Target, histone-lysine N-methyltransferase SETMAR: MSESNIEIRYILKFYYKKGKNATQAAKKICDVYGPNAVSVRVAQNWFKRFQSGNFDVKDEPRSGRPVTDKVVVDAILEKIEQDRRISSYDIAEELGIDHKTVLTHLKKSWIYKKAW

Starting antibody Fv: VH: EVQLEESGGGLVTPGGSLRLSCAASGYSSSSRSRSWVRQTPEKRLEWVAFIRGRSRTTSYPDTVKGRFTISRDDAKNTLYLQMSSLQSEDTAMYYCTRMAILIENYWGRGTTLTVSS VL: QAVVTQESALTTSPGETVTLTCRSSTGALTKSNYPNWVQEKPDHLFTGLIGAYGYRMAGVPVRFSGSLIGGKAALTITGAQTEDEAIYFCALIPRHYTVFGGGTKLTVL

Predicted starting complex, target first:
């Protein structure tokens, strides 16, 4: 996955939120990044995902997708809300992520939202 | 690549016993919860046993409680289901699984248990 | 105990968008039910598709997405393909156990 592919996906999300259709978005991107930067078909596929409420542009059709920081933080906070005495080891086991990742995100959660 | 392989299924008469095994490769099952899930002839999926990786706490639905025992040997990366007092309603394809809430969702190919006179 | 209900069967065509739903007899689903989606193909090949919060599992095409809409879990296939013909199970994981729906047979003609 290249940085330019991710960048193009964020720009598609921007045009979707501005009310452009996929063809308009693809044209505008190609005007800036070159005629082969994104196809109308690729833009249409992303717009369909946005229409379904899925705005995660970091995902690709590939093996081994990493878990986003927001998804992990939300999942950890939900487990704590369900059981305030749950250990970080139990959270890791239940979510299917390694314990170090849980600890990292607990620190981020305390900085942004809640003390732990 | 993660692979789960069940074994030990077969034909048993009512009241009989059987032990299923599940070998895991491609990941360490240590510190991970594991489950057995069965698919009945009616194509219904039913959870039948759960075991935590760290605490070893187990749980079972009422339909099998007292008859089924889940256990694990993390050194061999192997999960077990000991079944006793088997009844015709226990006829199913049995799968060992790792079903975490967020990321890990692994299934084996299953092993068939038939309970018949 | 909760009964998890799915459409028994749906038919779609290649290139179309189809949405499968999942609801619980105990009330509207929330993120705390952790809806998951699993695909069954012949012969008894089960594959995890979507984890909680709509997280797409490794190797799963981007055309599959999960969401929580109107108190129901939804699996949306945007641009269905013939290989998507399968049975799709919703699973809820409210605690340390799993409750499965009855499965939706998706036919792609």
């Amino acid at each position: 996955m290249s940085e330019s592919n991710i960048e193009i996906r964020y720009i598609l999300k921007f045009y979707y939120k501005k009310g452009k259709n996929a063809t308009q978005a693809a044209k505008k991107i190609c005007d800036v990044y070159g005629p082969n930067a994104v196809s109308v078909r690729v833009a249409q596929n992303w717009f369909k995902r946005f229409q379904s409420g899925n705005f995660d542009v970091k995902d690709e059709p590939r093996s081994g997708r990493p878990v986003t920081d927001k998804v992990v933080v939300d999942a950890i906070l939900e487990k704590i809300e369900q059981d305030r005495r749950i250990s970080s080891y139990d959270i890791a086991e239940e979510l299917g992520i390694d314990h170090k990742t849980v600890l990292t995100h607990l620190k981020k959660s305390w900085i942004y939202k809640k003390a732990w | 690549e993660v692979q789960l392989e069940e074994s030990g299924g077969g034909l048993v008469t009512p009241g009989g016993s059987l032990r299923l095994s599940c070998a895991a490769s491609g990941y360490s099952s240590s510190s991970r919860s594991r489950s057995w899930v069965r698919q009945t002839p009616e194509k219904r999926l039913e959870w039948v046993a759960f075991i935590r990786g760290r605490s070893r706490t187990t749980s079972y639905p009422d339909t099998v409680k007292g008859r089924f025992t889940i256990s694990r040997d993390d050194a061999k990366n192997t999960l077990y289901l000991q079944m006793s007092s088997l009844q015709s309603e226990d006829t199913a394809m049995y799968y060992c699984t790792r079903m975490a809430i967020l990321i890990e969702n692994y299934w084996g190919r299953g092993t068939t248990l038939t309970v018949s006179s | 105990q909760a009964v998890v209900t799915q459409e028994s069967a749906l038919t779609t065509s290649p290139g179309e968008t189809v949405t499968l739903t999942c609801r619980s007899s105990t009330g509207a689903l929330t993120k705390s039910n952790y809806p998951n989606w699993v695909q069954e193909k012949p012969d008894h090949l089960f594959t995890g598709l979507i984890g909680a919060y709509g997280y797409r599992m490794a190797g799963v095409p981007v055309r599959f997405s999960g969401s929580l809409i109107g108190g129901k879990a939804a699996l949306t296939i945007t641009g269905a393909q013939t290989e998507d013909e399968a049975i799709y199970f919703c699973a809820l994981i409210p605690r340390h156990y799993t409750v499965f729906g009855g499965g939706t047979k998706l036919t792609v003609l």

The site was a largely helical surface, with an acidic patch (Asp90, Glu93, Glu94) beside a hydrophobic one (Val67, Val71, Leu95, Ile97). CDR-H3 formed backbone hydrogen bonds with target Glu94 and Leu95, CDR-H2 met the acids, and light-chain tyrosines lay along the stretch from target Pro66 to Gln82.

HC and LC mark the antibody's heavy and light chains, each numbered sequentially, and residues without either label belong to the target. Every structure and binding outcome described here was predicted by computation rather than measured.

## Design 1

LC p.Tyr34Lys/p.Arg56Trp underperformed the starting design, the first incumbent, in silico. LC Tyr34 had rested against target Glu78, Lys79 and Gln82 and hydrogen-bonded to Gln82, while LC Arg56 had no stable partner. Losing the ring may have hurt, but no reliable pose emerged to show it.

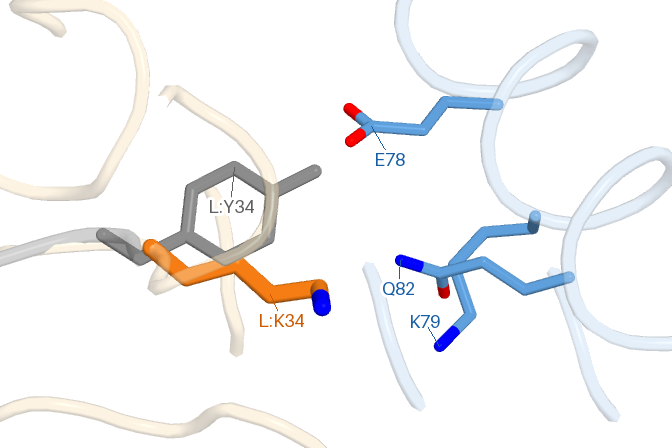
LC p.Tyr34Lys, with the old side chain gray, the new one orange, and target Glu78, Lys79 and Gln82 blue. Each close-up shows one of several predicted models, with close polar atoms joined by dashes; the text goes by what most predictions agree on, which may be fewer bonds.

## Design 2

HC p.Leu102Ser/LC p.Tyr55His underperformed by a wide margin in silico. HC Leu102 had touched target Val71 and Leu95, and LC Tyr55 had covered Pro66 and Val67. The new complex was uncertain, but smaller, more polar side chains plausibly suited this greasy surface poorly.

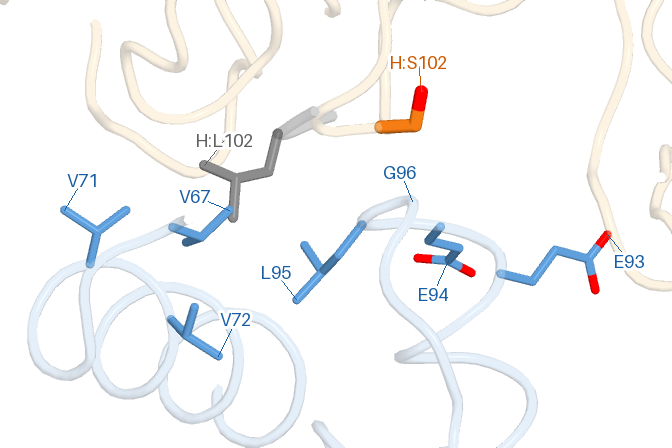
HC p.Leu102Ser superposed on the earlier pose, near target Val67, Val71, Val72 and Leu95.

## Design 3

With LC p.Tyr34Glu/p.Arg56Gln, the design underperformed in silico and could not be placed reliably. Neither charge had now replaced LC Tyr34 successfully beside target Glu78 and Lys79. This suggested a need for ring packing, although LC Arg56 changed both times too.

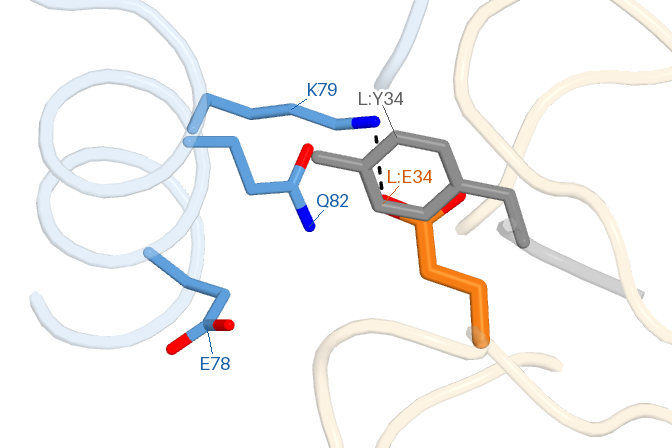
LC p.Tyr34Glu beside target Glu78, Lys79 and Gln82.

## Design 4

HC p.Arg98Asp/p.Ile101Met underperformed the incumbent in silico. HC Arg98 had hydrogen-bonded to the backbone of target Glu93, and HC Ile101 had nestled against Lys79, Glu94 and Leu95. Aspartate cannot donate that bond and might be repelled by the acids, but without a dependable pose the cause stayed open.

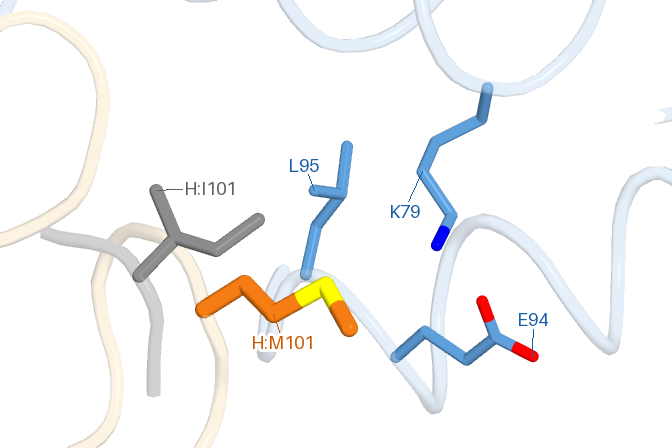
HC p.Ile101Met with target Lys79, Glu94 and Leu95.

## Design 5

The pair HC p.Ser33Phe/LC p.Tyr53Glu underperformed in silico, leaving the binding mode unresolved. HC Ser33 had sat against target Glu93, where a ring may have been too bulky. LC Tyr53 had covered Val71, Asp74 and Ala75, where glutamate would probably face a like charge.

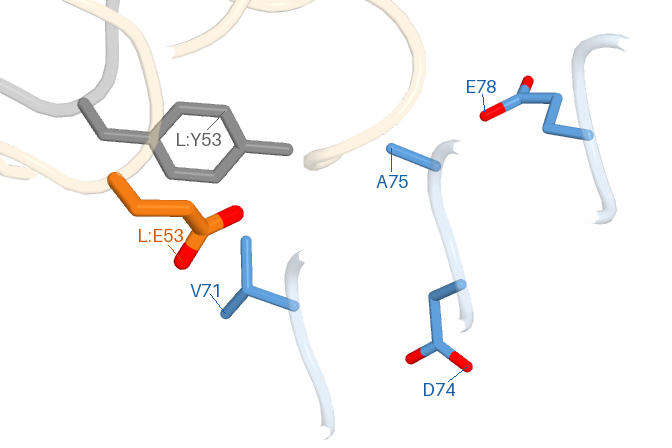
LC p.Tyr53Glu near target Val71, Asp74, Ala75 and Glu78.

## Design 6

HC p.Arg52Lys/p.Ile103Arg outperformed in silico and became the incumbent. HC Arg52 had formed salt bridges with target Asp90, Glu93 and Glu94, whereas lysine bridged only Asp90. HC Arg103 kept the backbone bond to Leu95 and the contact with Ile97, but left Val67. The pose shifted, bringing LC Tyr55 onto Thr68. These contacts did not clearly explain the gain, and neither mutation could be credited alone.

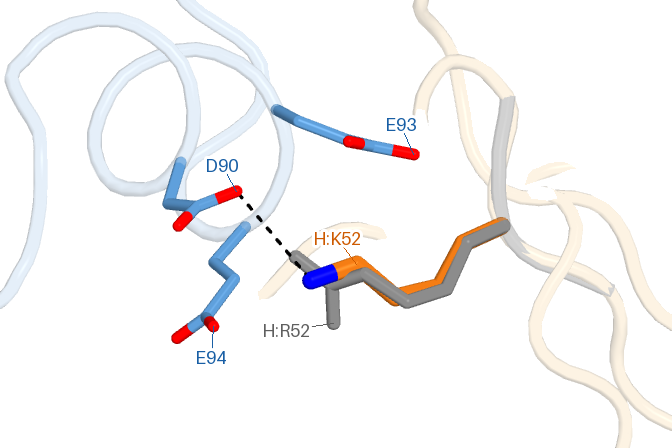
HC p.Arg52Lys with target Asp90, Glu93 and Glu94, the old binder superposed on the new pose.

## Design 7

HC p.Ile101Pro/p.Arg103Tyr underperformed the new incumbent heavily in silico. The replaced residues had made backbone bonds to target Glu94 and Leu95, respectively. Proline lacks an amide hydrogen and restricts the backbone, so it may have disrupted this pairing, though no trustworthy pose was obtained.

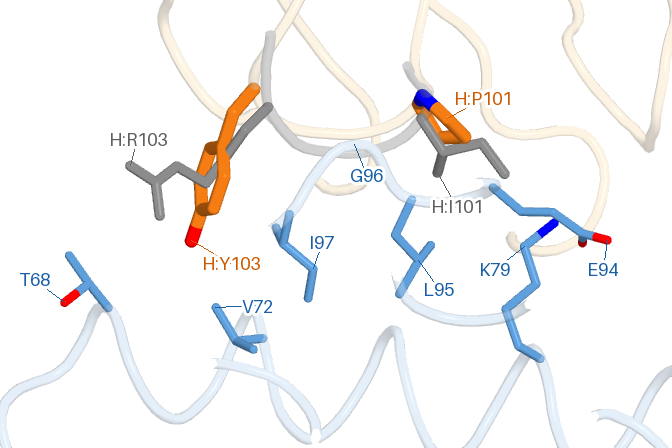
HC p.Ile101Pro/p.Arg103Tyr near target Lys79, Glu94, Leu95 and Ile97.

## Design 8

HC p.Lys52His/LC p.Tyr53Lys roughly matched the incumbent in silico and was not kept. HC His52 hydrogen-bonded to target Asp90 in place of the salt bridge. LC Lys53 preserved the packing against Val71, Asp74 and Ala75 and added a salt bridge to Glu78. Contacts around Glu93 rearranged as the pose moved, and gains and losses may have cancelled.

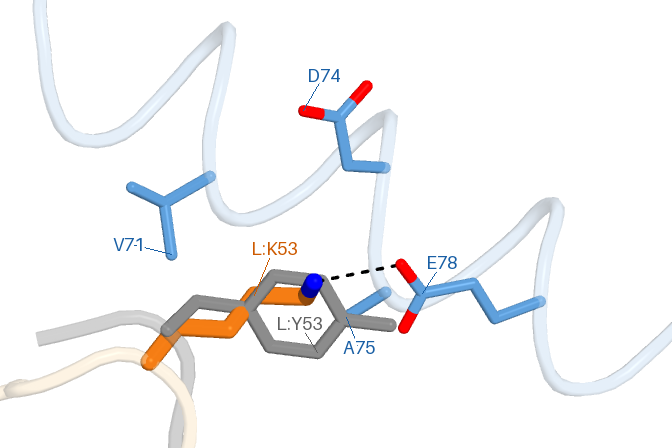
LC p.Tyr53Lys with target Val71, Asp74, Ala75 and Glu78.

## Design 9

In silico, HC p.Ser33Ala/p.Leu102Phe greatly underperformed. HC Ala33 retained serine's contacts with target Glu93, and HC Phe102 reached Val67, Val71 and Ile97 in addition to leucine's Val72 and Leu95. The contacts did not account for the drop, although the shifted pose could mean that the ring was too large.

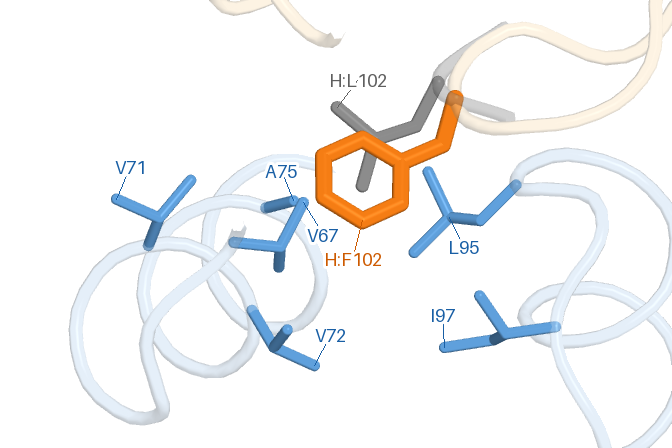
HC p.Leu102Phe among target Val67, Val71, Val72, Leu95 and Ile97.

## Design 10

HC p.Ser31Gly/LC p.Tyr34Phe outperformed in silico, and both mutations were carried forward. HC position 31 only grazed target Glu93 before and after. LC Phe34 gave up the hydrogen bond to Gln82 but lay against Lys79 and Gln82 as well as Glu78. LC Ser32 gained a backbone bond to Gln82, and HC Leu102 reached Ala75. The tyrosine hydroxyl thus seemed dispensable, though the glycine may also have contributed.

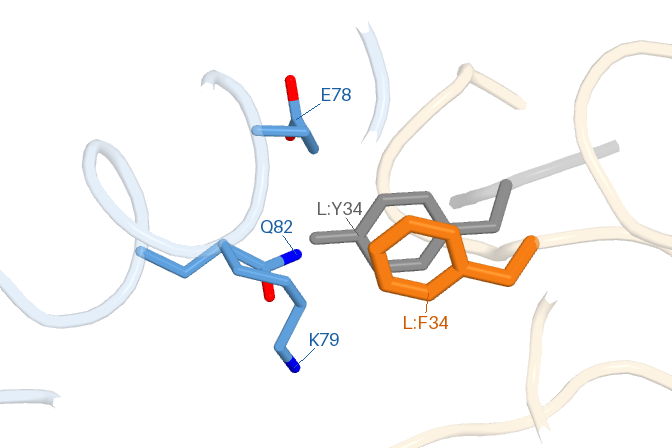
LC p.Tyr34Phe beside target Glu78, Lys79 and Gln82.

## Design 11

The design carrying HC p.Lys52Ser/p.Arg103Pro underperformed severely in silico and had no credible pose. Serine could not reproduce the salt bridge from HC Lys52 to target Asp90, and proline probably disturbed the backbone bond between HC position 103 and Leu95.

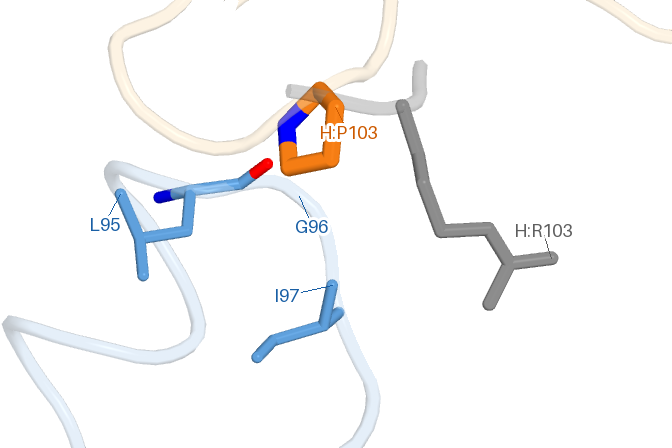
HC p.Arg103Pro superposed on the earlier pose, with target Leu95, Gly96 and Ile97.

## Design 12

HC p.Ser33Arg/p.Gly53Glu underperformed in silico. Both positions kept their backbone bonds to target Glu93, and HC Arg33 also leaned against it. In the altered pose, HC Lys52 gained a salt bridge to Glu94 while HC Arg98 lost its bond to the Glu93 backbone. Larger side chains may have crowded this spot.

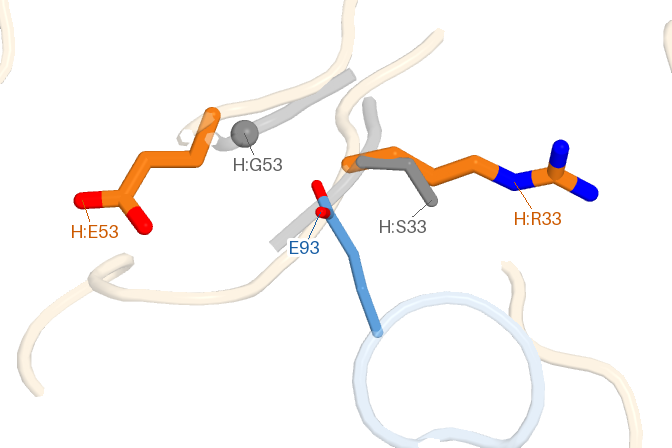
HC p.Ser33Arg/p.Gly53Glu around target Glu93, the old binder superposed on the new pose.

## Design 13

With HC p.Arg103Gly/p.Glu104Leu, the design underperformed sharply in silico. HC Arg103 had bonded to the backbone of target Leu95 and touched Ile97, while HC Glu104 had met Gly96. Neither replacement held a lasting contact, and the pose changed. Glycine's flexibility may have loosened this end of CDR-H3.

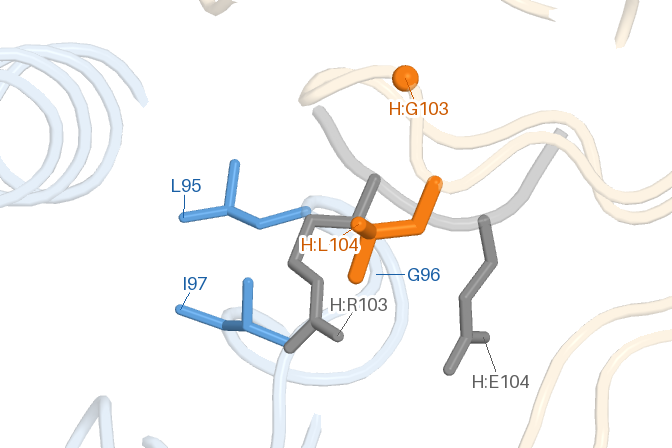
HC p.Arg103Gly/p.Glu104Leu with target Leu95, Gly96 and Ile97.

## Design 14

HC p.Leu102Ile/LC p.His96Tyr outperformed the incumbent in silico and replaced it. HC Ile102 kept the packing and backbone bond with target Leu95 but exchanged Val71, Val72 and Ala75 for Val67. LC position 96 had no consistent contact in either form.

As the pose shifted, LC Tyr55 bonded to the backbone of target Arg65. In the framework, LC Glu16 formed a salt bridge with Arg41 and LC Thr17 hydrogen-bonded to Asn45. This broader footprint may explain the gain, but which mutation produced it was unresolved.

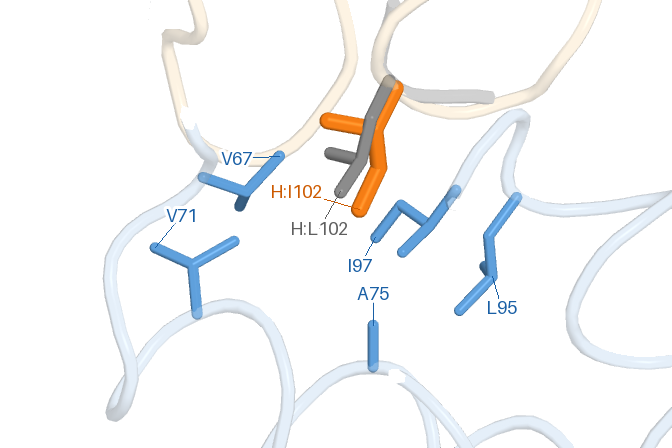
HC p.Leu102Ile among target Val67, Val71, Ala75, Leu95 and Ile97, the old binder superposed on the new pose.

## Design 15

HC p.Arg103His/LC p.Phe34Ile underperformed by a large margin in silico. HC His103 kept the backbone bond to target Leu95 and contacted Gly96 and Ile97 instead of Val67. LC Ile34 lost the ring's contacts with Glu78 and Lys79, again suggesting a need for an aromatic residue. The pose moved, separating HC Ile101 from Lys79, HC Ile102 from Val67 and LC Glu16 from Arg41.

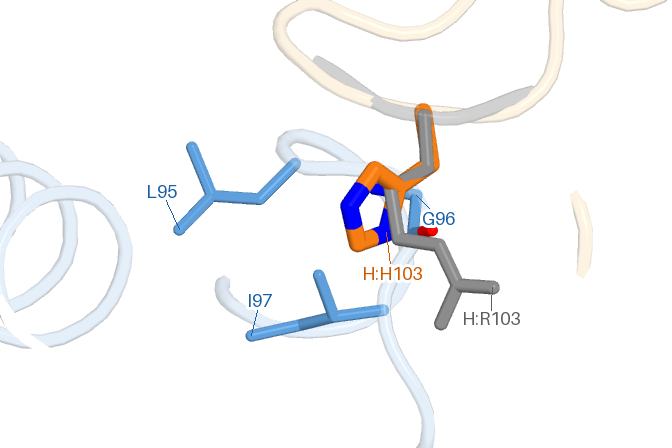
HC p.Arg103His with target Leu95, Gly96 and Ile97, the old binder superposed on the new pose.

## The best design

Design 14 was best overall and far outperformed the start in silico, with a confidently predicted interface. It carried HC p.Ser31Gly/p.Arg52Lys/p.Leu102Ile/p.Ile103Arg and LC p.Tyr34Phe/p.His96Tyr.

Its sequence: VH: EVQLEESGGGLVTPGGSLRLSCAASGYSSSGRSRSWVRQTPEKRLEWVAFIKGRSRTTSYPDTVKGRFTISRDDAKNTLYLQMSSLQSEDTAMYYCTRMAIIRENYWGRGTTLTVSS VL: QAVVTQESALTTSPGETVTLTCRSSTGALTKSNFPNWVQEKPDHLFTGLIGAYGYRMAGVPVRFSGSLIGGKAALTITGAQTEDEAIYFCALIPRYYTVFGGGTKLTVL

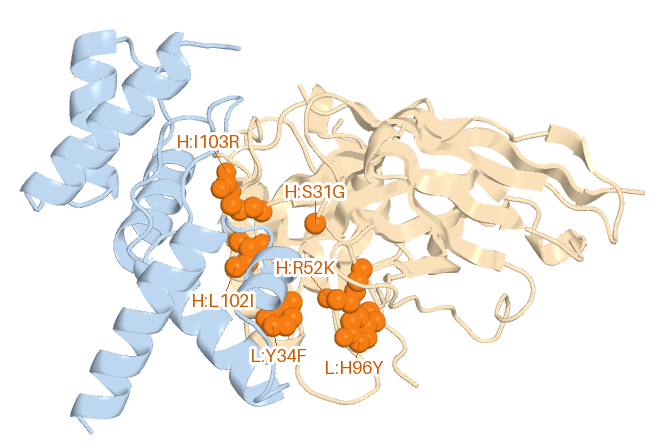
The final complex, with the target pale blue, the binder pale orange and side chains that differ from the start as orange spheres.

## What the predictions favored

Because mutations came in pairs, preferences at single positions remain inferences. The predictions favored a CDR-H3 whose backbone paired with target Glu94 and Leu95, with isoleucine at HC 101, a medium-sized aliphatic residue at HC 102 and arginine at HC 103. At the acidic patch, they favored small residues at HC 33 and HC 53, HC Arg98 bonded to the Glu93 backbone, and a partner for Asp90 such as lysine at HC 52.

On the light chain, they favored an aromatic ring at LC 34 against target Glu78 and Lys79, tyrosine or possibly lysine at LC 53, and LC Tyr55 beside Val67. The best model also set the LC framework against target Arg41, Asn45 and the loop around Glu60.

They disfavored proline or glycine in the paired stretch of CDR-H3, serine or phenylalanine at HC 102, nonaromatic residues at LC 34, and new acids facing the target's own. Extra contacts alone did not ensure better predicted binding.